# A nanobody against a DUF5666 domain-containing protein

The target was a DUF5666 domain-containing protein from a Gemmatimonadales bacterium, possibly a single domain of it. The site was a largely hydrophobic surface of strands and adjoining loops. All structures and outcomes here come from computation, not from experiment.

Target sequence: MPLGRLGVGALLVVALWSSACVDRERPSFLGPNNSLGPVIDIQVPSQDTTVVLGSNVLVAGLAVDLDGVDVVIFDVIGVNFTLPPLNTDADTVLFSFTVPTSGLVAGDTVTVGIFGFDLLGERGDTAFRRVVLQ

Starting nanobody: QVQLQESGGGLVQAGGSLRLSCAVSGITFSDYFMYWYRQAPGKQRELVAIILTETITHYADSAKGRFTISRDNTKNTVYLQMDNLKPEDTAVYYCNAGRVLDEYWGQGTQVTVSS

This is the structural model for those sequences.
């Protein structure tokens, strides 16, 4: 169990939400916002990357929410591929899947977006990965 | 321009039913995942149901067994059939269309369930 009961060094951060370069979602401390839902950590690929033409794309990682992860949604574009949601009620959820690339050519891209909802129905931020075929 | 227009809300007695509709224009509807959310006064907005394809769905616990999400890709419309309604279902219901980099919201439709 990682550090969960650390009550030291509380940092109160008051942020003005504007068109700043780091504000790509609609975060709000007091309203509907994605920061209260599950955090997605895509571990494979570890960053946006390229793959050899003809290779399928492995995607793996975890979703974490202390209120419990209800569901993880996998949204993949650039290829005709749909995954069912991952239903769960655990605080930490592992995921792993392979995106087929048959029918794609060099220069095509596959973009993966992954997000979840916790057991309170709150949506987390989308984690992205972009993969280019070469 | 993208538009999502909810309809079908209203006042209903507990135990009754409503069917919400959300008509979508300005996008290739079949490419988008569709969502219903709701927000009661003073509460955070919460997920109700998700439909990825005509056959792949997910329901929040509060909706399971009572609500049915469906979509008609030929009419660019997503539906929420709500049965056995309870006073705690009173909320503004919003439809949402989502795809990796794009998200669109409707204006919402009020559902009020009287005891």
């Amino acid at each position: 169990m990682p550090l969960g009961r650390l009550g030291v060094g509380a940092l109160l951060v008051v942020a003005l939400w504007s068109s700043a370069c780091v504000d790509r979602e609609r975060p709000s401390f007091l309203g509907p916002n994605n920061s209260l839902g599950p955090v997605i950590d895509i571990q494979v690929p570890s960053q946006d990357t390229t793959v050899v033409l003809g290779s399928n794309v492995l995607v793996a990682g975890l979703a974490v929410d202390l209120d419990g992860v209800d569901v993880v949604i996998f949204d993949v574009i650039g290829v005709n591929f749909t995954l069912p949601p991952l239903n769960t009620d655990a605080d930490t959820v592992l995921f792993s899947f392979t995106v087929p690339t048959s029918g794609l050519v060099a220069g095509d891209t596959v973009t993966v977006g992954i997000f979840g909802f916790d057991l309170l129905g709150e949506r987390g931020d989308t984690a992205f990965r972009r993969v280019v075929l070469q | 321009q993208v538009q999502l227009q909810e309809s079908g809300g209203g006042l209903v007695q507990a135990g009754g039913s409503l069917r919400l509709s959300c008509a979508v224009s300005g996008i290739t509807f079949s490419d988008y995942f569709m969502y219903w959310y709701r927000q009661a006064p003073g509460k955070q907005r919460e997920l109700v149901a998700i439909i990825l394809t005509e056959t792949i769905t997910h329901y929040a616990d509060s909706a399971k067994g009572r609500f049915t999400i469906s979509r008609d890709n030929t009419k660019n419309t997503v539906y929420l059939q709500m049965d056995n309604l309870k006073p705690e279902d009173t909320a503004v219901y919003y439809c949402n269309a989502g795809r990796v980099l794009d998200e669109y919201w409707g204006q919402g439709t009020q559902v009020t369930v009287s005891s």

Numbering runs sequentially along each chain, not by an antibody scheme. The binder's CDR1 lay against the target's Ile73, Asp75, Phe115 and Phe117. CDR2 extended toward Pro85, while CDR3 met Asp75, Ile77 and Phe128. Each mutant carried one or two swaps in the binder and was compared with the template, the best design up to that point.

## The hydrophobic face and its borders

The first mutant changed Tyr35 to Ser and Leu52 to Trp, and computed binding fell sharply. Tyr35 had rested on the target's Phe115 and Phe117, and Leu52 on Pro85. The mutant could not be placed reliably, so its contacts were unknown. Serine may have left a gap, or tryptophan may have crowded the proline.

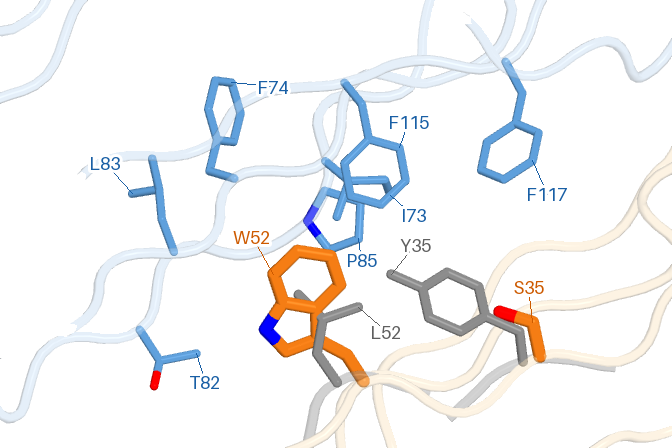
Tyr35 to Ser and Leu52 to Trp near the target's Phe115, Phe117 and Pro85, with old side chains gray, new ones orange and target residues blue. These views use one predicted model apiece and draw its polar contacts as dashes; the description keeps to bonds found in a majority of the models.

Ile56 to Thr with Val100 to Thr had a strongly negative predicted effect. Ile56 had touched the target's Pro85, while Val100 lay against Asp75, Ile77 and Phe128. Threonine keeps the branched shape but adds a hydroxyl, which is costly to bury without a partner. No dependable complex emerged to test that explanation.

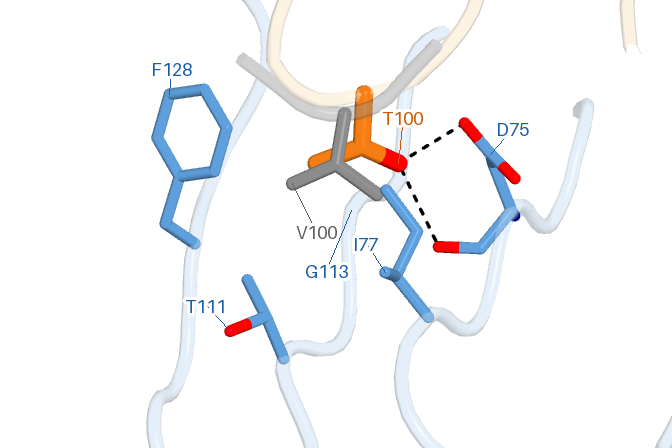
Val100 to Thr beside the target's Asp75, Ile77 and Phe128.

Computed binding also dropped steeply for Ile50 to Gln with Ile56 to Phe. The binding mode became uncertain. An amide probably suited the target's Ile73 and Phe117 less well than Ile50 had, although the new ring near Pro85 could also have interfered.

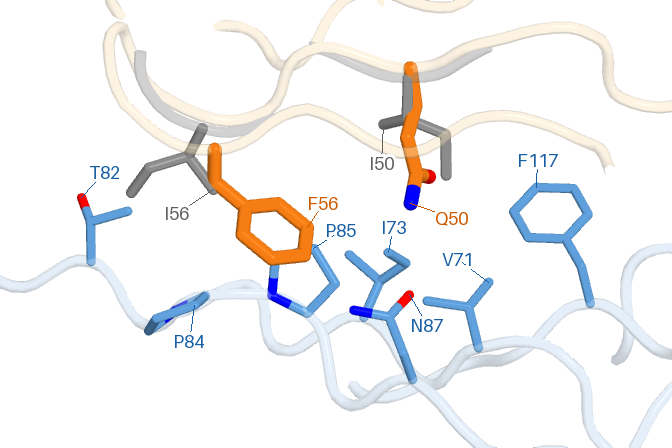
Ile50 to Gln and Ile56 to Phe, overlaid on the template's pose, near the target's Ile73, Phe117 and Pro85.

Phe33 to Glu with Leu101 to Val sent computed binding far down. Phe33 had covered the target's Ile73 and Asp75, so glutamate risked meeting a like charge. Valine also shortened a side chain that had reached Phe128. Without a trustworthy complex, both explanations remained guesses.

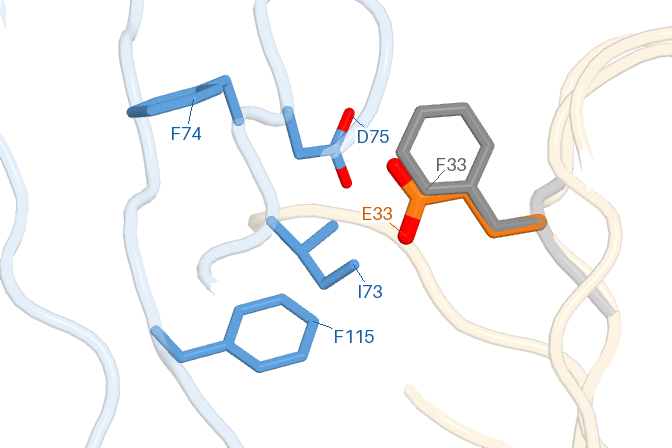
Phe33 to Glu, overlaid on the template's pose, by the target's Ile73 and Asp75.

For Ile50 to Leu alone, the predicted effect was positive. Leucine touched the same target residues, Ile73 and Phe117, so the contacts did not explain the gain. Branching one carbon farther from the backbone may have allowed a better fit. This mutant became the template.

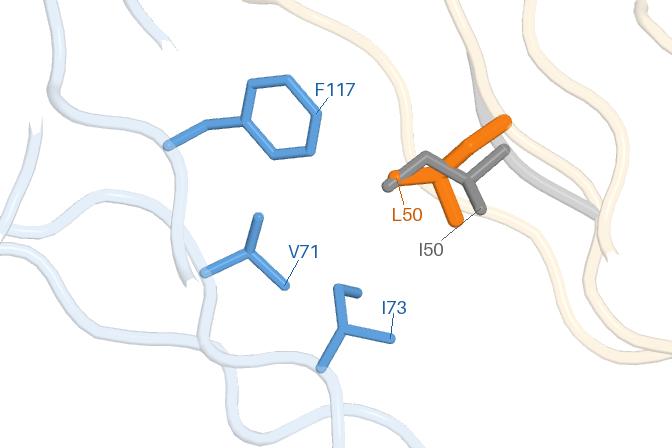
Ile50 to Leu against the target's Ile73 and Phe117.

Combining Tyr35 to Phe with Arg99 to Tyr lowered computed binding greatly. No convincing arrangement was found. The first swap removed only a hydroxyl from the ring on the target's Phe115 and Phe117. The second removed the charge behind a salt bridge to Asp75, making it the likelier cause.

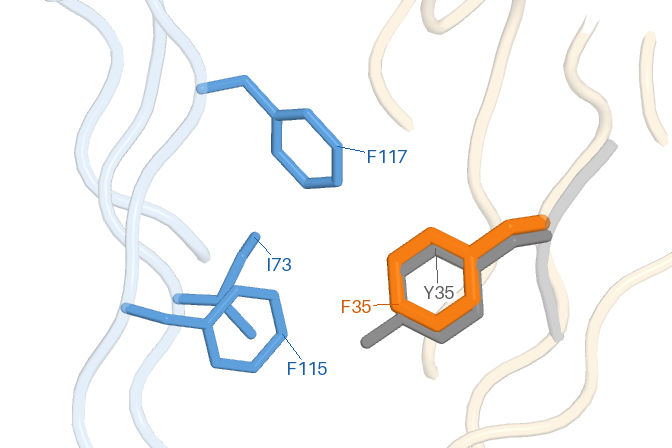
Tyr35 to Phe near the target's Phe115 and Phe117.

Ile56 to Asp left computed binding essentially unchanged. Aspartate lay against the target's Pro84 and Pro85 as isoleucine had, and the binder's Leu52 picked up Ile73. Tolerance of a charge suggested that position 56 was partly exposed to water. The swap was not kept.

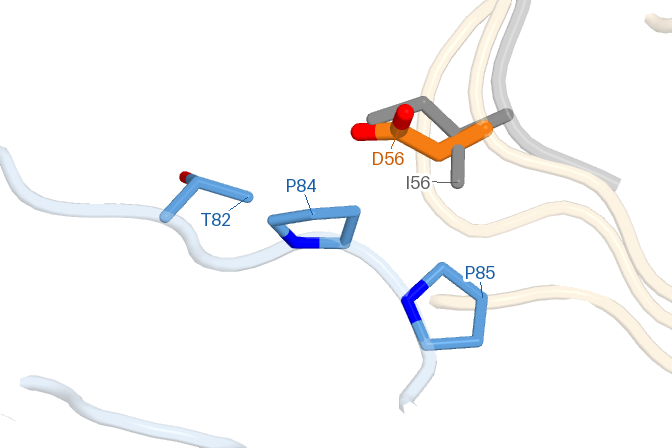
Ile56 to Asp beside the target's Pro84 and Pro85.

## CDR3 and the neighboring contacts

With Leu101 to Phe and Glu103 to Asp, computed binding went up. Leu101 had no persistent partner in this template, whereas phenylalanine reached the target's Ile77, Thr111 and Phe128. Glu103 had only grazed Arg123, and aspartate made no lasting contact. The binder's Val100 also lost touch with Gly113. The added ring was the more plausible source of the gain, though neither swap was tested alone. Both entered the template.

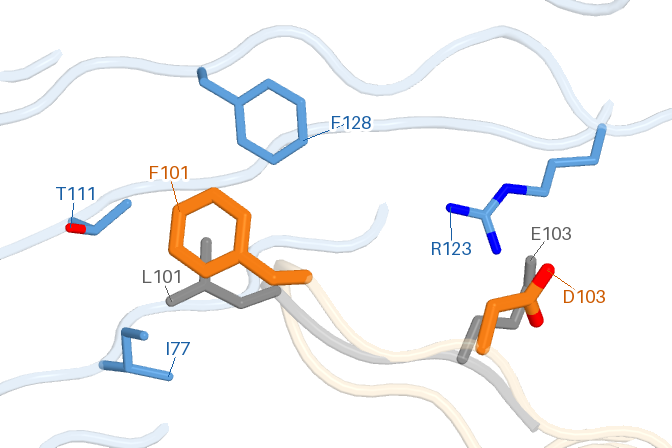
Leu101 to Phe and Glu103 to Asp with the target's Ile77, Thr111, Arg123 and Phe128.

The predicted effect of Val100 to Phe with Phe101 to His was strongly negative. Phe100 added contacts with the target's Thr111 and Gly113 but lost the backbone hydrogen bond to Asp75. His101 retained only Phe128, and the binder's Arg99 lost both Ile77 and its hydrogen bond to the Val76 backbone. A rigid ring at position 100 may have bought extra contact by displacing the loop.

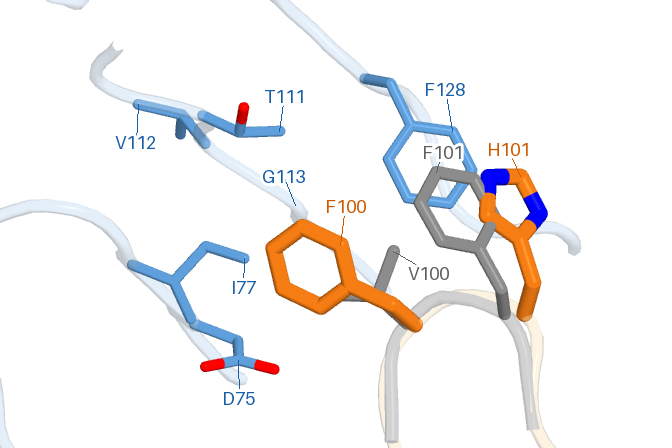
Val100 to Phe and Phe101 to His near the target's Asp75, Ile77 and Phe128, with the old binder overlaid on the new pose.

Phe33 to Ile with Leu50 to Met brought a large fall in computed binding. The complex could no longer be modelled with confidence. Both original residues had leaned on the target's Ile73, and both replacements were hydrophobic, so shape probably mattered here as well as greasiness.

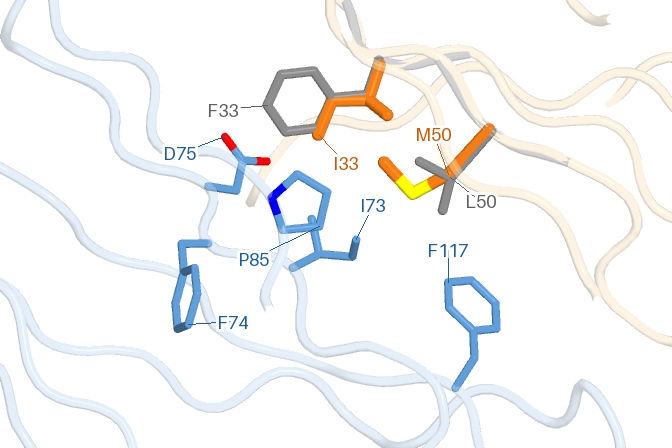
Phe33 to Ile and Leu50 to Met, overlaid on the template's pose, around the target's Ile73, Asp75 and Phe117.

Computed binding went down when Leu52 was changed to Asp. Leucine had sat against the target's Pro85, which aspartate hardly reached. The binder's Phe33 gained Pro85 but lost Asp75. A short, charged side chain was apparently a poor cover for the nonpolar proline ring.

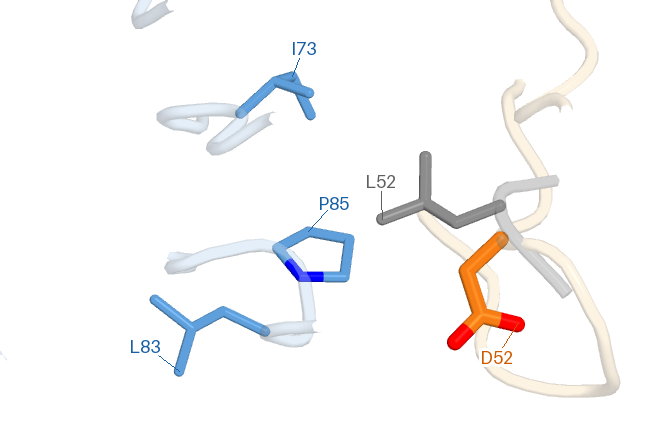
Leu52 to Asp near the target's Ile73 and Pro85.

His58 to Tyr with Phe101 to Leu had a large negative predicted effect. His58 had hydrogen-bonded to the target's Asp70 and Asn87; tyrosine kept the first bond but merely rested against Asn87. Leu101 failed to hold the ring's contacts with Ile77, Thr111 and Phe128, and the binder's Leu47 stopped packing against Gly121. Losses at either end of the site could have contributed.

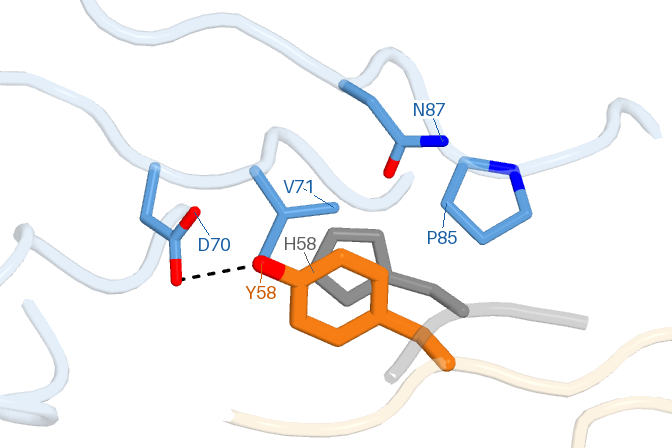
His58 to Tyr among the target's Asp70, Val71 and Asn87.

Tyr35 to Leu with Leu52 to Phe reduced computed binding. Leu35 kept the target's Phe117 but lost Phe115, while Phe52 met Thr82 instead of Pro85. The binder moved on the target, and its Val100 traded Phe128 for Gly113. Shrinking one side chain while enlarging another seemed to disturb the wider fit.

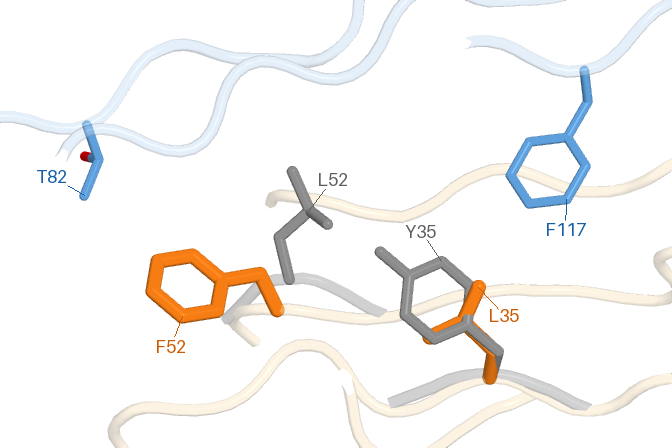
Tyr35 to Leu and Leu52 to Phe by the target's Phe117 and Thr82, with the old binder overlaid on the new pose.

## Around the target's Asp75 and Ile77

When Phe33 and Phe101 were both changed to Leu, computed binding dropped heavily. The former had covered the target's Ile73 and Asp75, the latter Ile77, Thr111 and Phe128. No reliable structure resulted, but leucine presumably offered too little surface in one or both places.

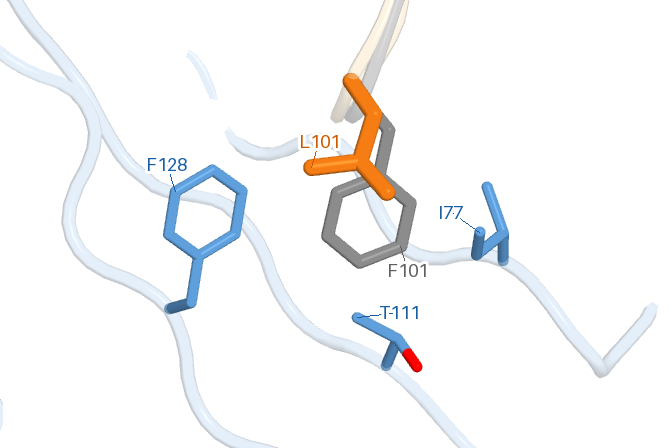
Phe101 to Leu near the target's Ile77, Thr111 and Phe128.

Ile56 to Gln with Arg99 to Tyr was strongly negative in its predicted effect. The binder's placement was again unresolved. Position 56, by the target's Pro85, had already tolerated aspartate. Suspicion therefore fell on losing Arg99, with its salt bridge to Asp75 and hydrogen bond to the Val76 backbone.

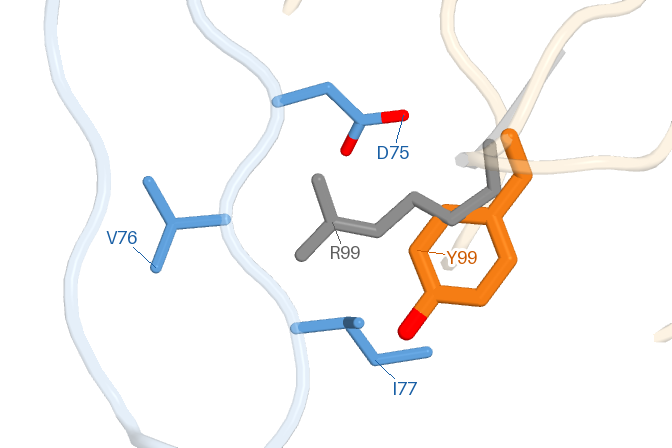
Arg99 to Tyr beside the target's Asp75, Val76 and Ile77.

Pairing Arg99 to Tyr with Phe101 to Leu cut computed binding severely. This removed the charge facing the target's Asp75 and the ring over Ile77 and Phe128, and left no credible complex. Tyr99 had now fared badly with three different partners, which implicated it without isolating it.

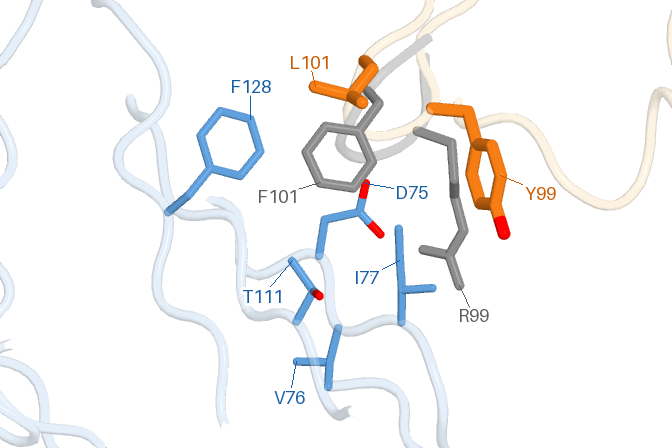
Arg99 to Tyr and Phe101 to Leu near the target's Asp75, Ile77 and Phe128.

Ile56 to Asp with Val100 to Met raised computed binding. Methionine preserved valine's contacts, including the backbone hydrogen bond to the target's Asp75, and added Val76, Thr111, Val112 and Gly113. Asp56 lay on Pro84 and Pro85. The binder's Leu52 gained Ile73, while Phe101 gave up Thr111. Since Asp56 alone had been neutral in an earlier template, methionine probably supplied the gain, its flexible chain filling space without dislodging the backbone. Both swaps were carried forward.

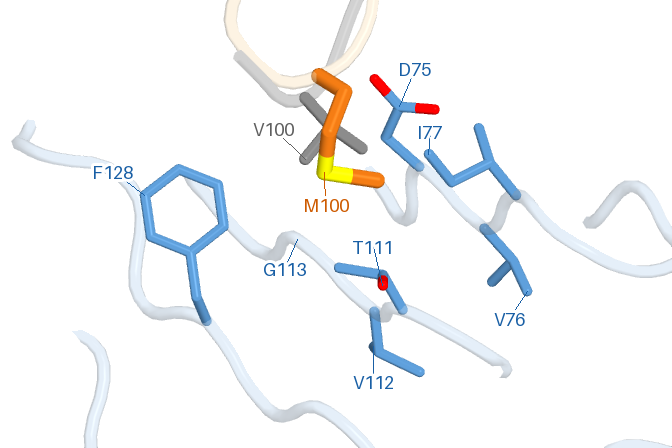
Val100 to Met among the target's Asp75, Ile77, Thr111, Gly113 and Phe128.

For Thr53 to Gln with Met100 to Asp, computed binding went down a long way. Thr53 had only brushed the target's Thr82, and glutamine found no stable partner. Asp100 kept the backbone hydrogen bond but packed against Ile77 alone. Lost hydrophobic contact and a negative charge near Asp75 were the likely costs.

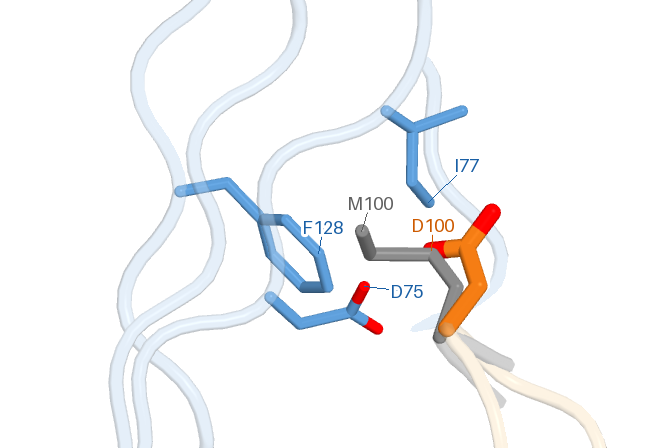
Met100 to Asp near the target's Asp75, Ile77 and Phe128, with the old binder overlaid on the new pose.

## The interface as a whole

The best design carried Ile50 to Leu, Ile56 to Asp, Val100 to Met, Leu101 to Phe and Glu103 to Asp. Its computed binding was far above that of the starting nanobody, and its interface was predicted with confidence.

Final nanobody: QVQLQESGGGLVQAGGSLRLSCAVSGITFSDYFMYWYRQAPGKQRELVALILTETDTHYADSAKGRFTISRDNTKNTVYLQMDNLKPEDTAVYYCNAGRMFDDYWGQGTQVTVSS

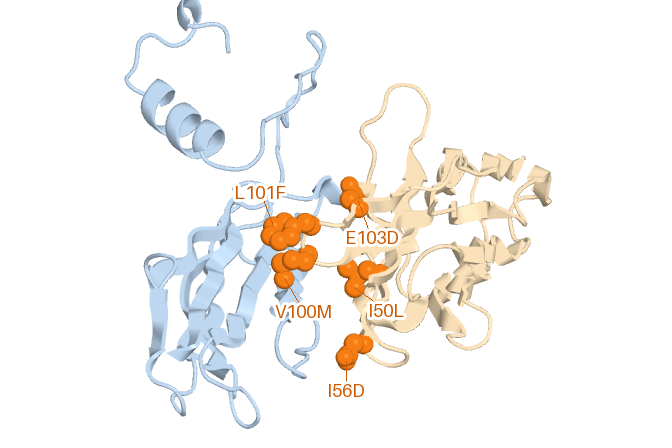
The final complex, with the target pale blue, the binder pale orange and side chains that differ from the start as orange spheres.

The predictions favored close hydrophobic cover of the target's strands. On the binder, that meant aromatic residues at 33 and 35 over Ile73, Phe115 and Phe117, leucine at 50, and leucine at 52 against Pro85. In CDR3, they favored flexible methionine at 100 and phenylalanine at 101 beside the target's Phe128.

The favored polar partners were the binder's Arg99 for Asp75 and His58 for Asp70 and Asn87, along with backbone hydrogen bonds from position 100 to Asp75 and from Leu47 to Gly121. Position 56 accepted either isoleucine or aspartate.

The predictions argued against acidic residues at 33, 52 or 100, against removing the rings at 33, 35 or 101 or the charge at 99, and against bulky rings at 52 or 100. Apart from aspartate at 52, these warnings came from paired swaps and were less certain for any single position.